Mutations in a nanobody designed against a hemerythrin-like protein

The target was a hemerythrin-like domain-containing protein from Gammaproteobacteria, possibly a single domain of it: MYTLEELQEQNNEISALCNVLAVLLEHPELRTNAFVCELLKRFREKVWMHLVFEDNPIYSELARHPDQAFSAVAEAFHDSAKEIRKRFAHYVKHACDPAAEQDLGEARAIIALIRERLAYESEQVFPLVRAHQQAGWRRD

The starting nanobody, numbered sequentially like the target, was: EVQLVESGGGLVQAGGSLRLFCAASGFTYIDPNMAWLRQAPGKRREWVALIYGSGDTYYADSVKDRFTISRDNAKNTVSLQMNSLKPEDTAIYFCAREDDDGDILWGQGTQVTVSS

Predicted structure:
Amino acid sequence: MYTLEELQEQNNEISALCNVLAVLLEHPELRTNAFVCELLKRFREKVWMHLVFEDNPIYSELARHPDQAFSAVAEAFHDSAKEIRKRFAHYVKHACDPAAEQDLGEARAIIALIRERLAYESEQVFPLVRAHQQAGWRRD
Amino acid sequence: EVQLVESGGGLVQAGGSLRLFCAASGFTYIDPNMAWLRQAPGKRREWVALIYGSGDTYYADSVKDRFTISRDNAKNTVSLQMNSLKPEDTAIYFCAREDDDGDILWGQGTQVTVSS
Repeated sequence: MYTLEELQEQNNEISALCNVLAVLLEHPELRTNAFVCELLKRFREKVWMHLVFEDNPIYSELARHPDQAFSAVAEAFHDSAKEIRKRFAHYVKHACDPAAEQDLGEARAIIALIRERLAYESEQVFPLVRAHQQAGWRRD
Repeated sequence: EVQLVESGGGLVQAGGSLRLFCAASGFTYIDPNMAWLRQAPGKRREWVALIYGSGDTYYADSVKDRFTISRDNAKNTVSLQMNSLKPEDTAIYFCAREDDDGDILWGQGTQVTVSS
């Protein structure tokens, strides 16, 4: 569905939002602020969409590759995306609930995982997918 | 138990309209992302339309301006209005919804057939 170019644009947008939210979430009084909470929810939506769409197309191309090194990358890539989606979904359930305990450590961990994932995408995974598309391995 | 049930599919003439519905049960997450996907014979499943928890929407280029996704949080439903249907829109249409763990759950699908 999304092109590789569109996934790269999403990667850039999410990276920029990581920088903003990393600053805002360090302030306990802002975590329950309505505008910050809305921003956090929209950020999670973008991360979710990016990881779901990116995981599906890239996973299909790599997972079907006859070379096991490629399918192993696809599996690790899928597992990483699943972990981020799960932790972020669980974090957001409580992050904007004024009755819930705030977990700054988890917020920092999620942002670090997202940043690491985005770097892995741009440096390792996207070049691999592009090389396969150019070599004609993946035809649609 | 989490269940997604699609309805509203069928046979329609080119240029016609259909409205698909998807009902969900067993979810506790208030503002899940929801989507419609489709799979034509011999093709990969493709994303058609997405509605975020925020209400923001995304459409595939092939359906933009013809299809409209909408949600009713009170009824826990998502729908797809499909206008100006073309034979290439013929596919099984699947409802998809984010679960409590951020994964995607799929419905069984509903057939849409557009005759020329």

All structures were predicted, and every statement about binding rests on calculations from those structures rather than on measurement.

The first variant, Y29→F in CDR1, was predicted to weaken binding. The tyrosine had rested against target K93, and with phenylalanine the complex could not be modelled reliably, leaving no contacts to explain the result. The starting design remained the parent.

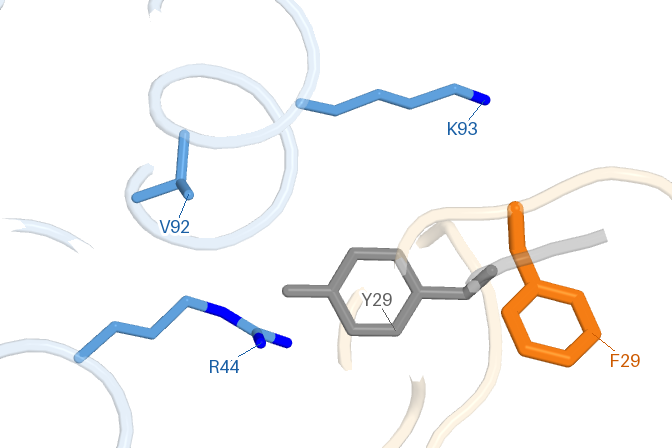
Y29→F near target R44, V92 and K93, with the old side chain in gray, the new one in orange and target residues in blue. In every panel, a dashed line is a polar contact in that particular model; the text counts only contacts that most of the models share.

Y52→F in CDR2 was favored by the calculation and became the new parent. Both rings lay against target E45 and M49, and binder D56 now sat close to the like-charged E45. The contacts do not explain the gain, although a ring without a hydroxyl may suit the nonpolar methionine better.

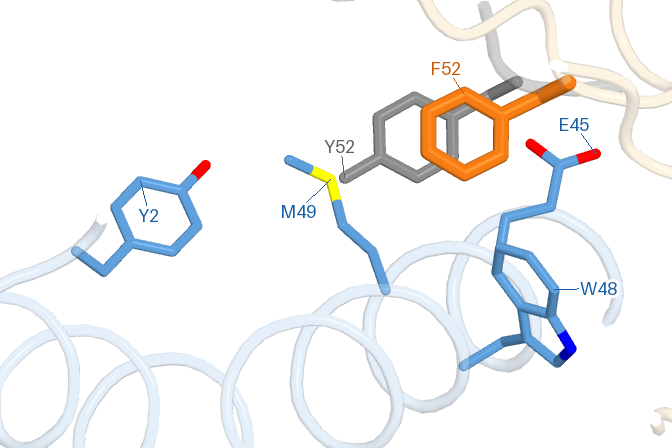
Y52→F with target Y2, E45, W48 and M49.

Together, Y29→F and N33→V in CDR1 and D56→N in CDR2 were predicted to strengthen binding. F29 nestled against target H90, K93 and H94, with a backbone hydrogen bond to K93, while V33 kept the contact with target W48. Binder N56 gave up a salt bridge to target R42 but hydrogen-bonded to E45, plausibly relieving the repulsion between acids. Binder I30 also reached target A89 and H90, and D31 paired with K93, although D101 lost its hold on target K86. No single mutation can be credited, and Y29→F alone had been disfavored in the starting design. This variant became the parent, carrying F29, V33, F52 and N56.

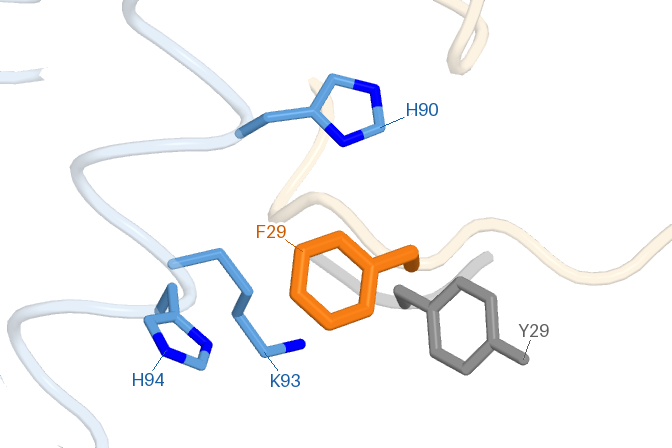
Y29→F with target H90, K93 and H94, the old binder laid onto the new pose.

The calculation disfavored F29→W. The larger ring touched target R44, A89 and K93 instead of the histidines, and the neighboring I30 contacts and D31 salt bridge disappeared. The indole seems to have disturbed the seating of CDR1, and F29 was retained.

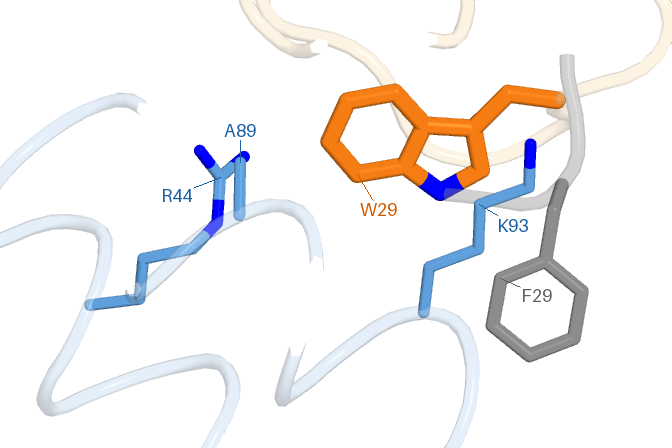
F29→W with target R44, A89 and K93, the old binder laid onto the new pose.

Combining F29→Y with E98→F and D101→T in CDR3 was predicted to weaken binding greatly. No dependable pose emerged. In the parent, E98 had formed a salt bridge with target R44 and both touched and hydrogen-bonded to W48, whereas D101 only grazed target K82 and K86. Loss of the E98 carboxylate was a plausible cause, but it was not isolated here, and the parent was kept.

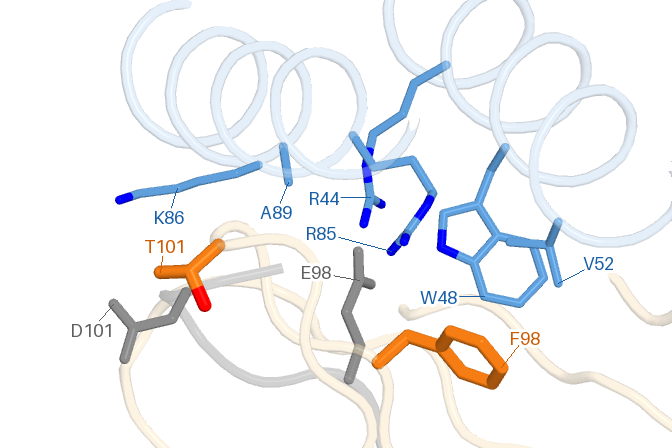
E98→F and D101→T near target R44, W48, R85 and K86, the variant laid onto the parent's pose.

D103→Q in CDR3 left predicted binding essentially unchanged and was not adopted. A salt bridge to target K82 gave way to a glancing contact, suggesting that this ion pair contributed little.

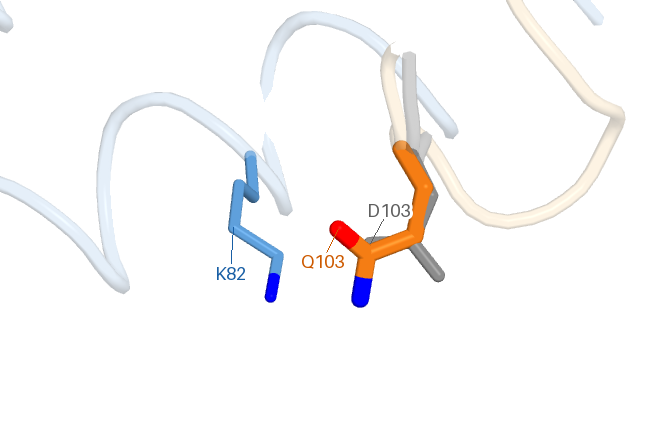
D103→Q with target K82.

A variant with I30→T in CDR1, Y58→T in CDR2 and I104→A in CDR3 was strongly disfavored by the calculation and set aside. T30 no longer held target A89 and H90, T58 only brushed M49, and A104 kept W48 but lost V52. The pose shifted, and framework W47 moved from target W48 and V52 to M49. Each mutation removed nonpolar surface, which probably loosened the fit, though their shares could not be separated.

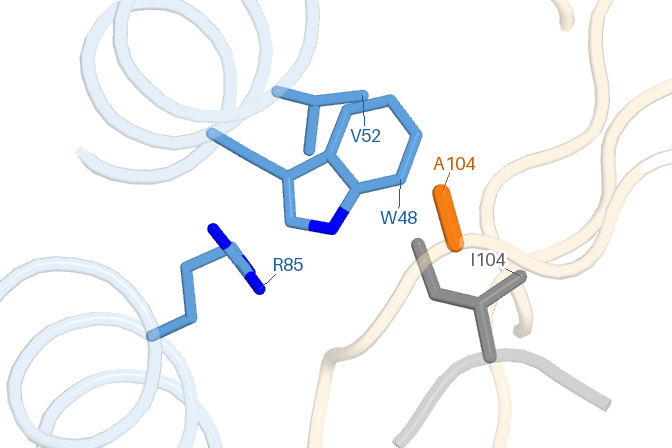
I104→A with target W48, V52 and R85.

Predicted binding was about level with the parent after F29→N in CDR1 and G102→Y and I104→L in CDR3. N29 had no stable partner, and the I30 contacts and D31 salt bridge were lost. Y102, however, kept glycine's backbone hydrogen bond to target R85, spread across K82, K86, A89 and H90, and hydrogen-bonded to H90. L104 touched target W48 but not V52, and binder Y58 gained hydrogen bonds to target R42 and E45. The new contacts may have offset those lost in CDR1, but the parent was not replaced.

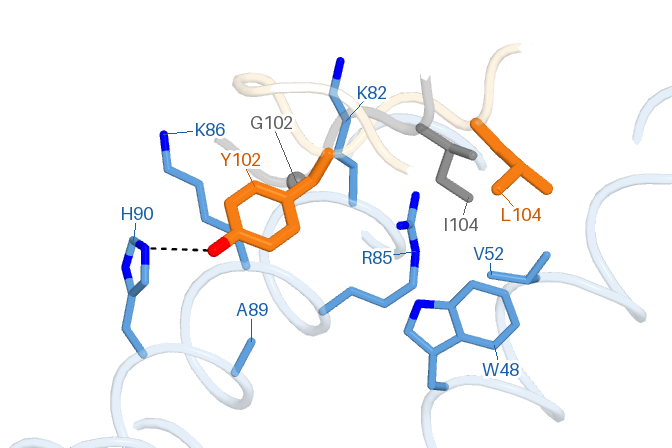
G102→Y and I104→L with target W48, V52, K82, R85, K86, A89 and H90.

F52→G was predicted to weaken binding sharply. The phenylalanine had covered target E45, W48 and M49, whereas glycine scarcely reached E45, and binder W47 also lost target W48. New backbone hydrogen bonds from binder G53 to target E45 and from D101 to K86 evidently did not make up for the missing ring, so F52 stayed.

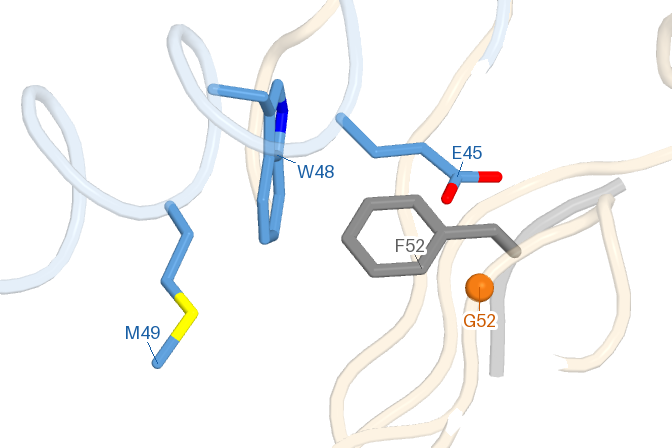
F52→G with target E45, W48 and M49.

The CDR2 combination F52→V, N56→G and Y58→G was heavily disfavored by the calculation and discarded. The model found no trustworthy placement. The mutations removed the rings that had met target M49 and the amide that had bonded to E45, probably leaving the loop little with which to grip that helix.

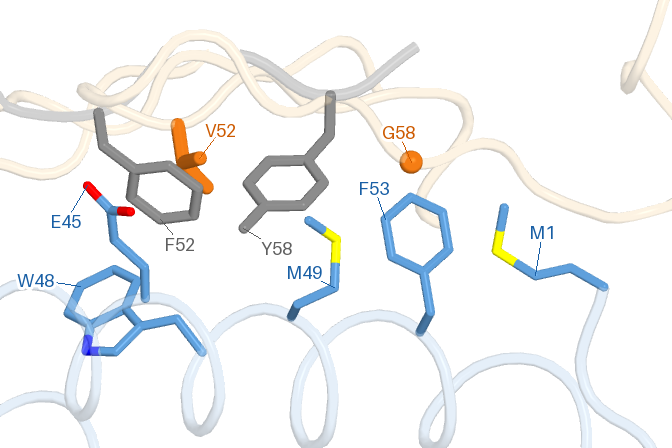
F52→V and Y58→G near target E45, W48, M49 and F53.

For E98→A, the prediction was weaker binding. Alanine still touched target W48 but could form neither the hydrogen bond to it nor the salt bridge to R44. The pose moved, drawing binder F29 off target K93 and I30 off A89 and H90. The glutamate, which was retained, therefore appeared to help position the whole nanobody.

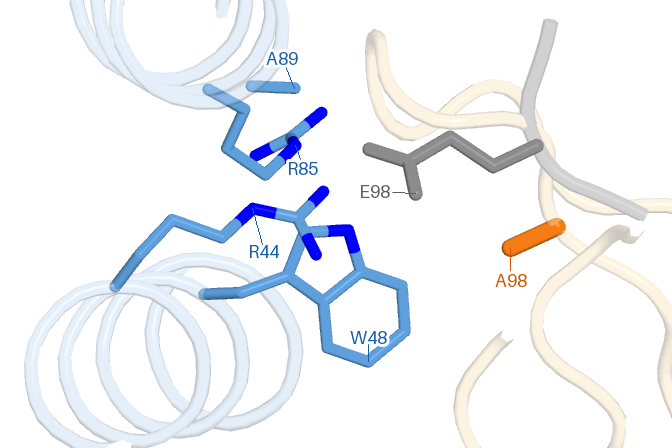
E98→A with target R44, W48, R85 and A89.

L50→R in CDR2 was disfavored by the calculation. Leucine had sat against target W48 and F53, while arginine lay along W48 and M49 and formed a salt bridge with D55. The binder shifted, and F29 and I30 lost contacts on the target helix bearing A89 and K93. The added ion pair apparently did not repay that displacement, and L50 was kept.

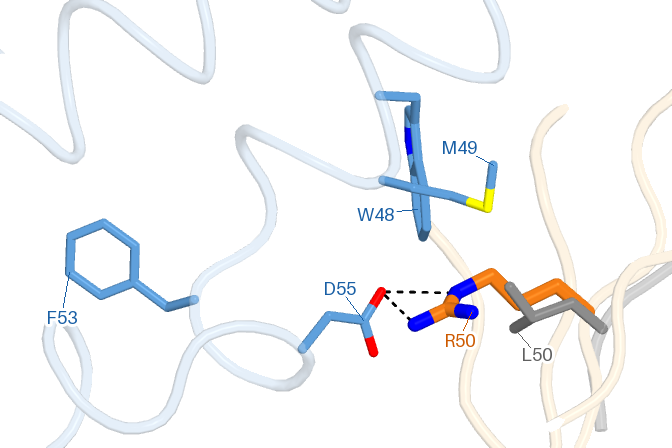
L50→R with target W48, M49, F53 and D55.

On its own, I104→A was predicted to weaken binding substantially and was not carried forward. Alanine made no lasting contact where isoleucine had met target W48 and V52, and binder W47 lost W48 as well. This truncation could by itself have accounted for the earlier result with I30→T and Y58→T, and it pointed to a need for nonpolar bulk here.

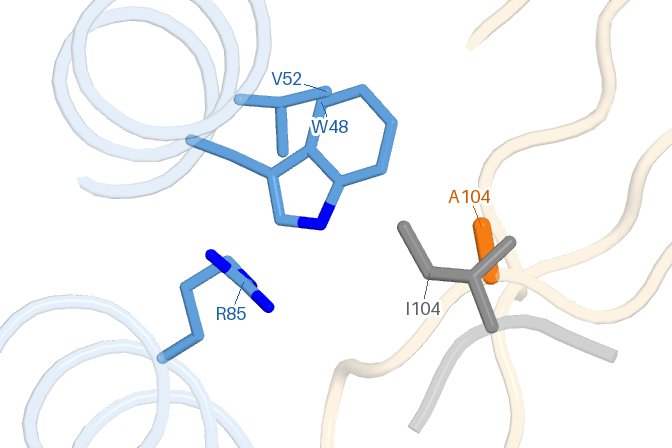
I104→A with target W48, V52 and R85.

The calculation strongly disfavored L50→F and S54→G in CDR2 combined with D101→S in CDR3. F50 added target M49 to the W48 and F53 contacts, G54 lost the serine's hydrogen bond to E45, and S101 remained peripheral. Binder F29 and I30 again lost contacts, as they had with arginine at position 50. A larger residue there may displace the binder, although the lost hydrogen bond could also have mattered. The parent stood.

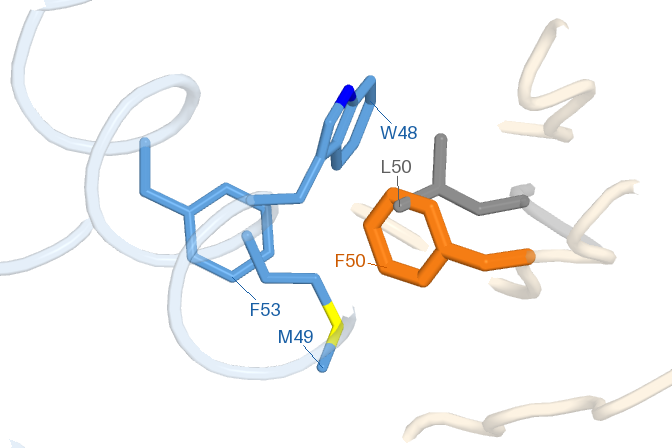
L50→F with target W48, M49 and F53.

E98→I was predicted to weaken binding considerably, and the parent was kept. No credible pose was obtained. Isoleucine offered nonpolar surface to target W48 but no partner for the charge of R44, which was the likely deficit.

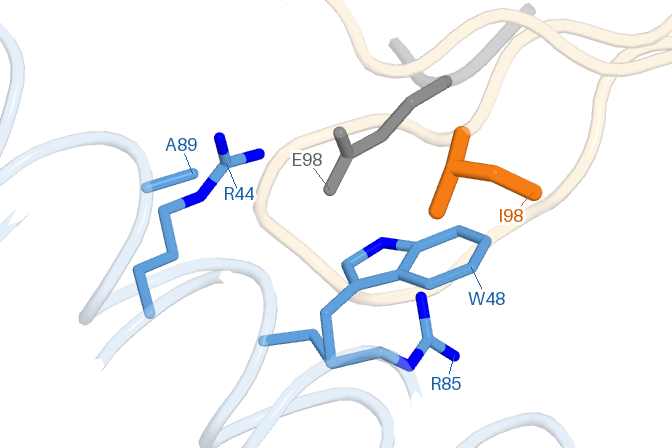
E98→I near target R44, W48, R85 and A89, the variant laid onto the parent's pose.

Introducing L50→Y, F52→L and S54→E into CDR2 was disfavored by the calculation. Y50 and L52 each lost contact with target W48, and E54 placed a negative charge beside target E45, where serine had made a hydrogen bond. The pose changed, with binder F29 moving to target K41 and I30 to R44. Repulsion and poorer coverage of W48 may both have contributed, and none of these mutations was retained.

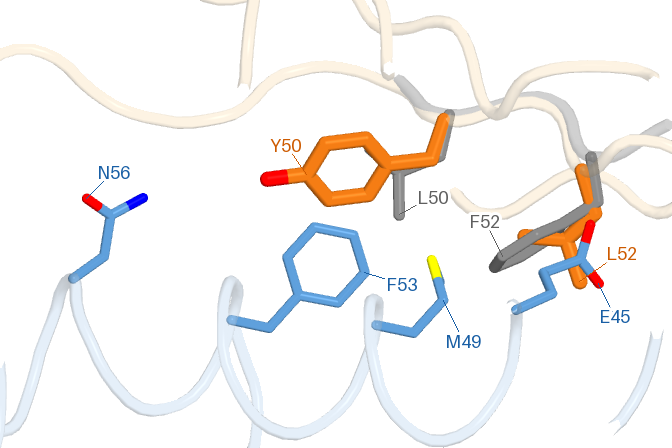
L50→Y and F52→L with target E45, M49, F53 and N56, the old binder laid onto the new pose.

D31→Q in CDR1 made no appreciable difference to predicted binding and was not taken up. Glutamine lost both the salt bridge to target K93 and the backbone hydrogen bond to R44, so those interactions appeared dispensable.

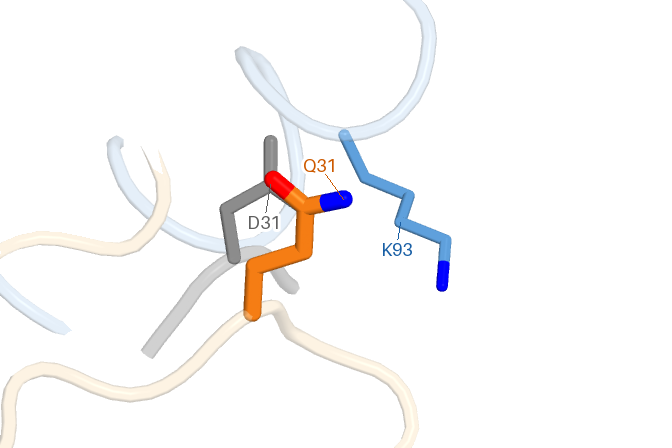
D31→Q with target K93.

With E98→M, binding was predicted to weaken markedly, and the parent was left unchanged. The complex could not be placed with confidence. Methionine has roughly the reach of glutamate without its charge, suggesting that the carboxylate, more than side-chain length, was what suited target R44 and W48.

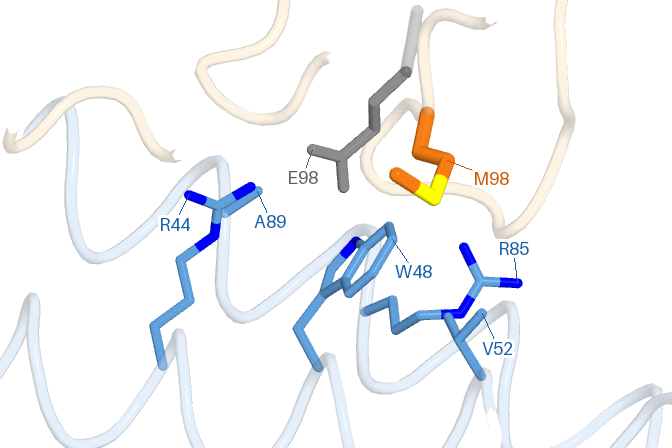
E98→M near target R44, W48, V52, R85 and A89, the variant laid onto the parent's pose.

The best design overall carried Y29→F, N33→V, Y52→F and D56→N. It had a confidently modelled interface and was predicted to bind far better than the starting nanobody.

Its sequence was: EVQLVESGGGLVQAGGSLRLFCAASGFTFIDPVMAWLRQAPGKRREWVALIFGSGNTYYADSVKDRFTISRDNAKNTVSLQMNSLKPEDTAIYFCAREDDDGDILWGQGTQVTVSS

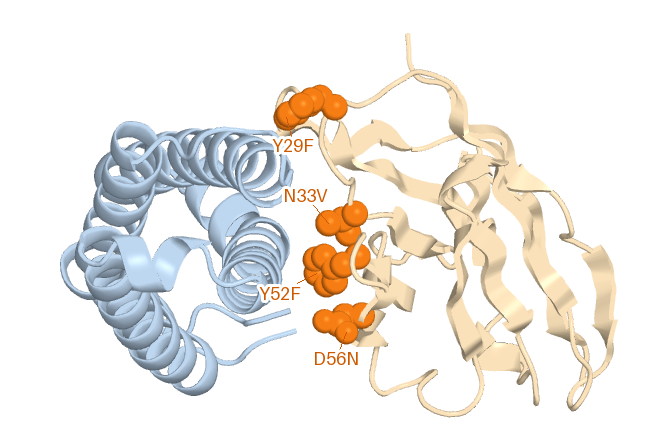
The final complex, with the target in pale blue, the binder in pale orange and the side chains that differ from the start as orange spheres.

Overall, the predictions favored nonpolar coverage of the helical patch formed by target W48, M49, V52 and F53, supplied by binder V33, W47, L50, F52, Y58 and I104. The clearest preferences were for phenylalanine at binder position 52, an aliphatic side chain larger than alanine at 104, and glutamate at 98 to engage target R44 and W48. Beside target E45, neutral hydrogen-bonding residues such as binder S54 and N56 appeared preferable to acids, although they were changed only in combinations. Binder F29 and I30 covered target A89, H90, K93 and H94, but the value of F29 depended on context, and a variant with tyrosine at 102 did comparably without those CDR1 contacts. The salt bridges from binder D31 and D103 to target lysines were expendable. The predictions argued against nonpolar residues at binder position 98, truncation at 52 or 104, tryptophan at 29 and, less certainly, residues larger than leucine at 50.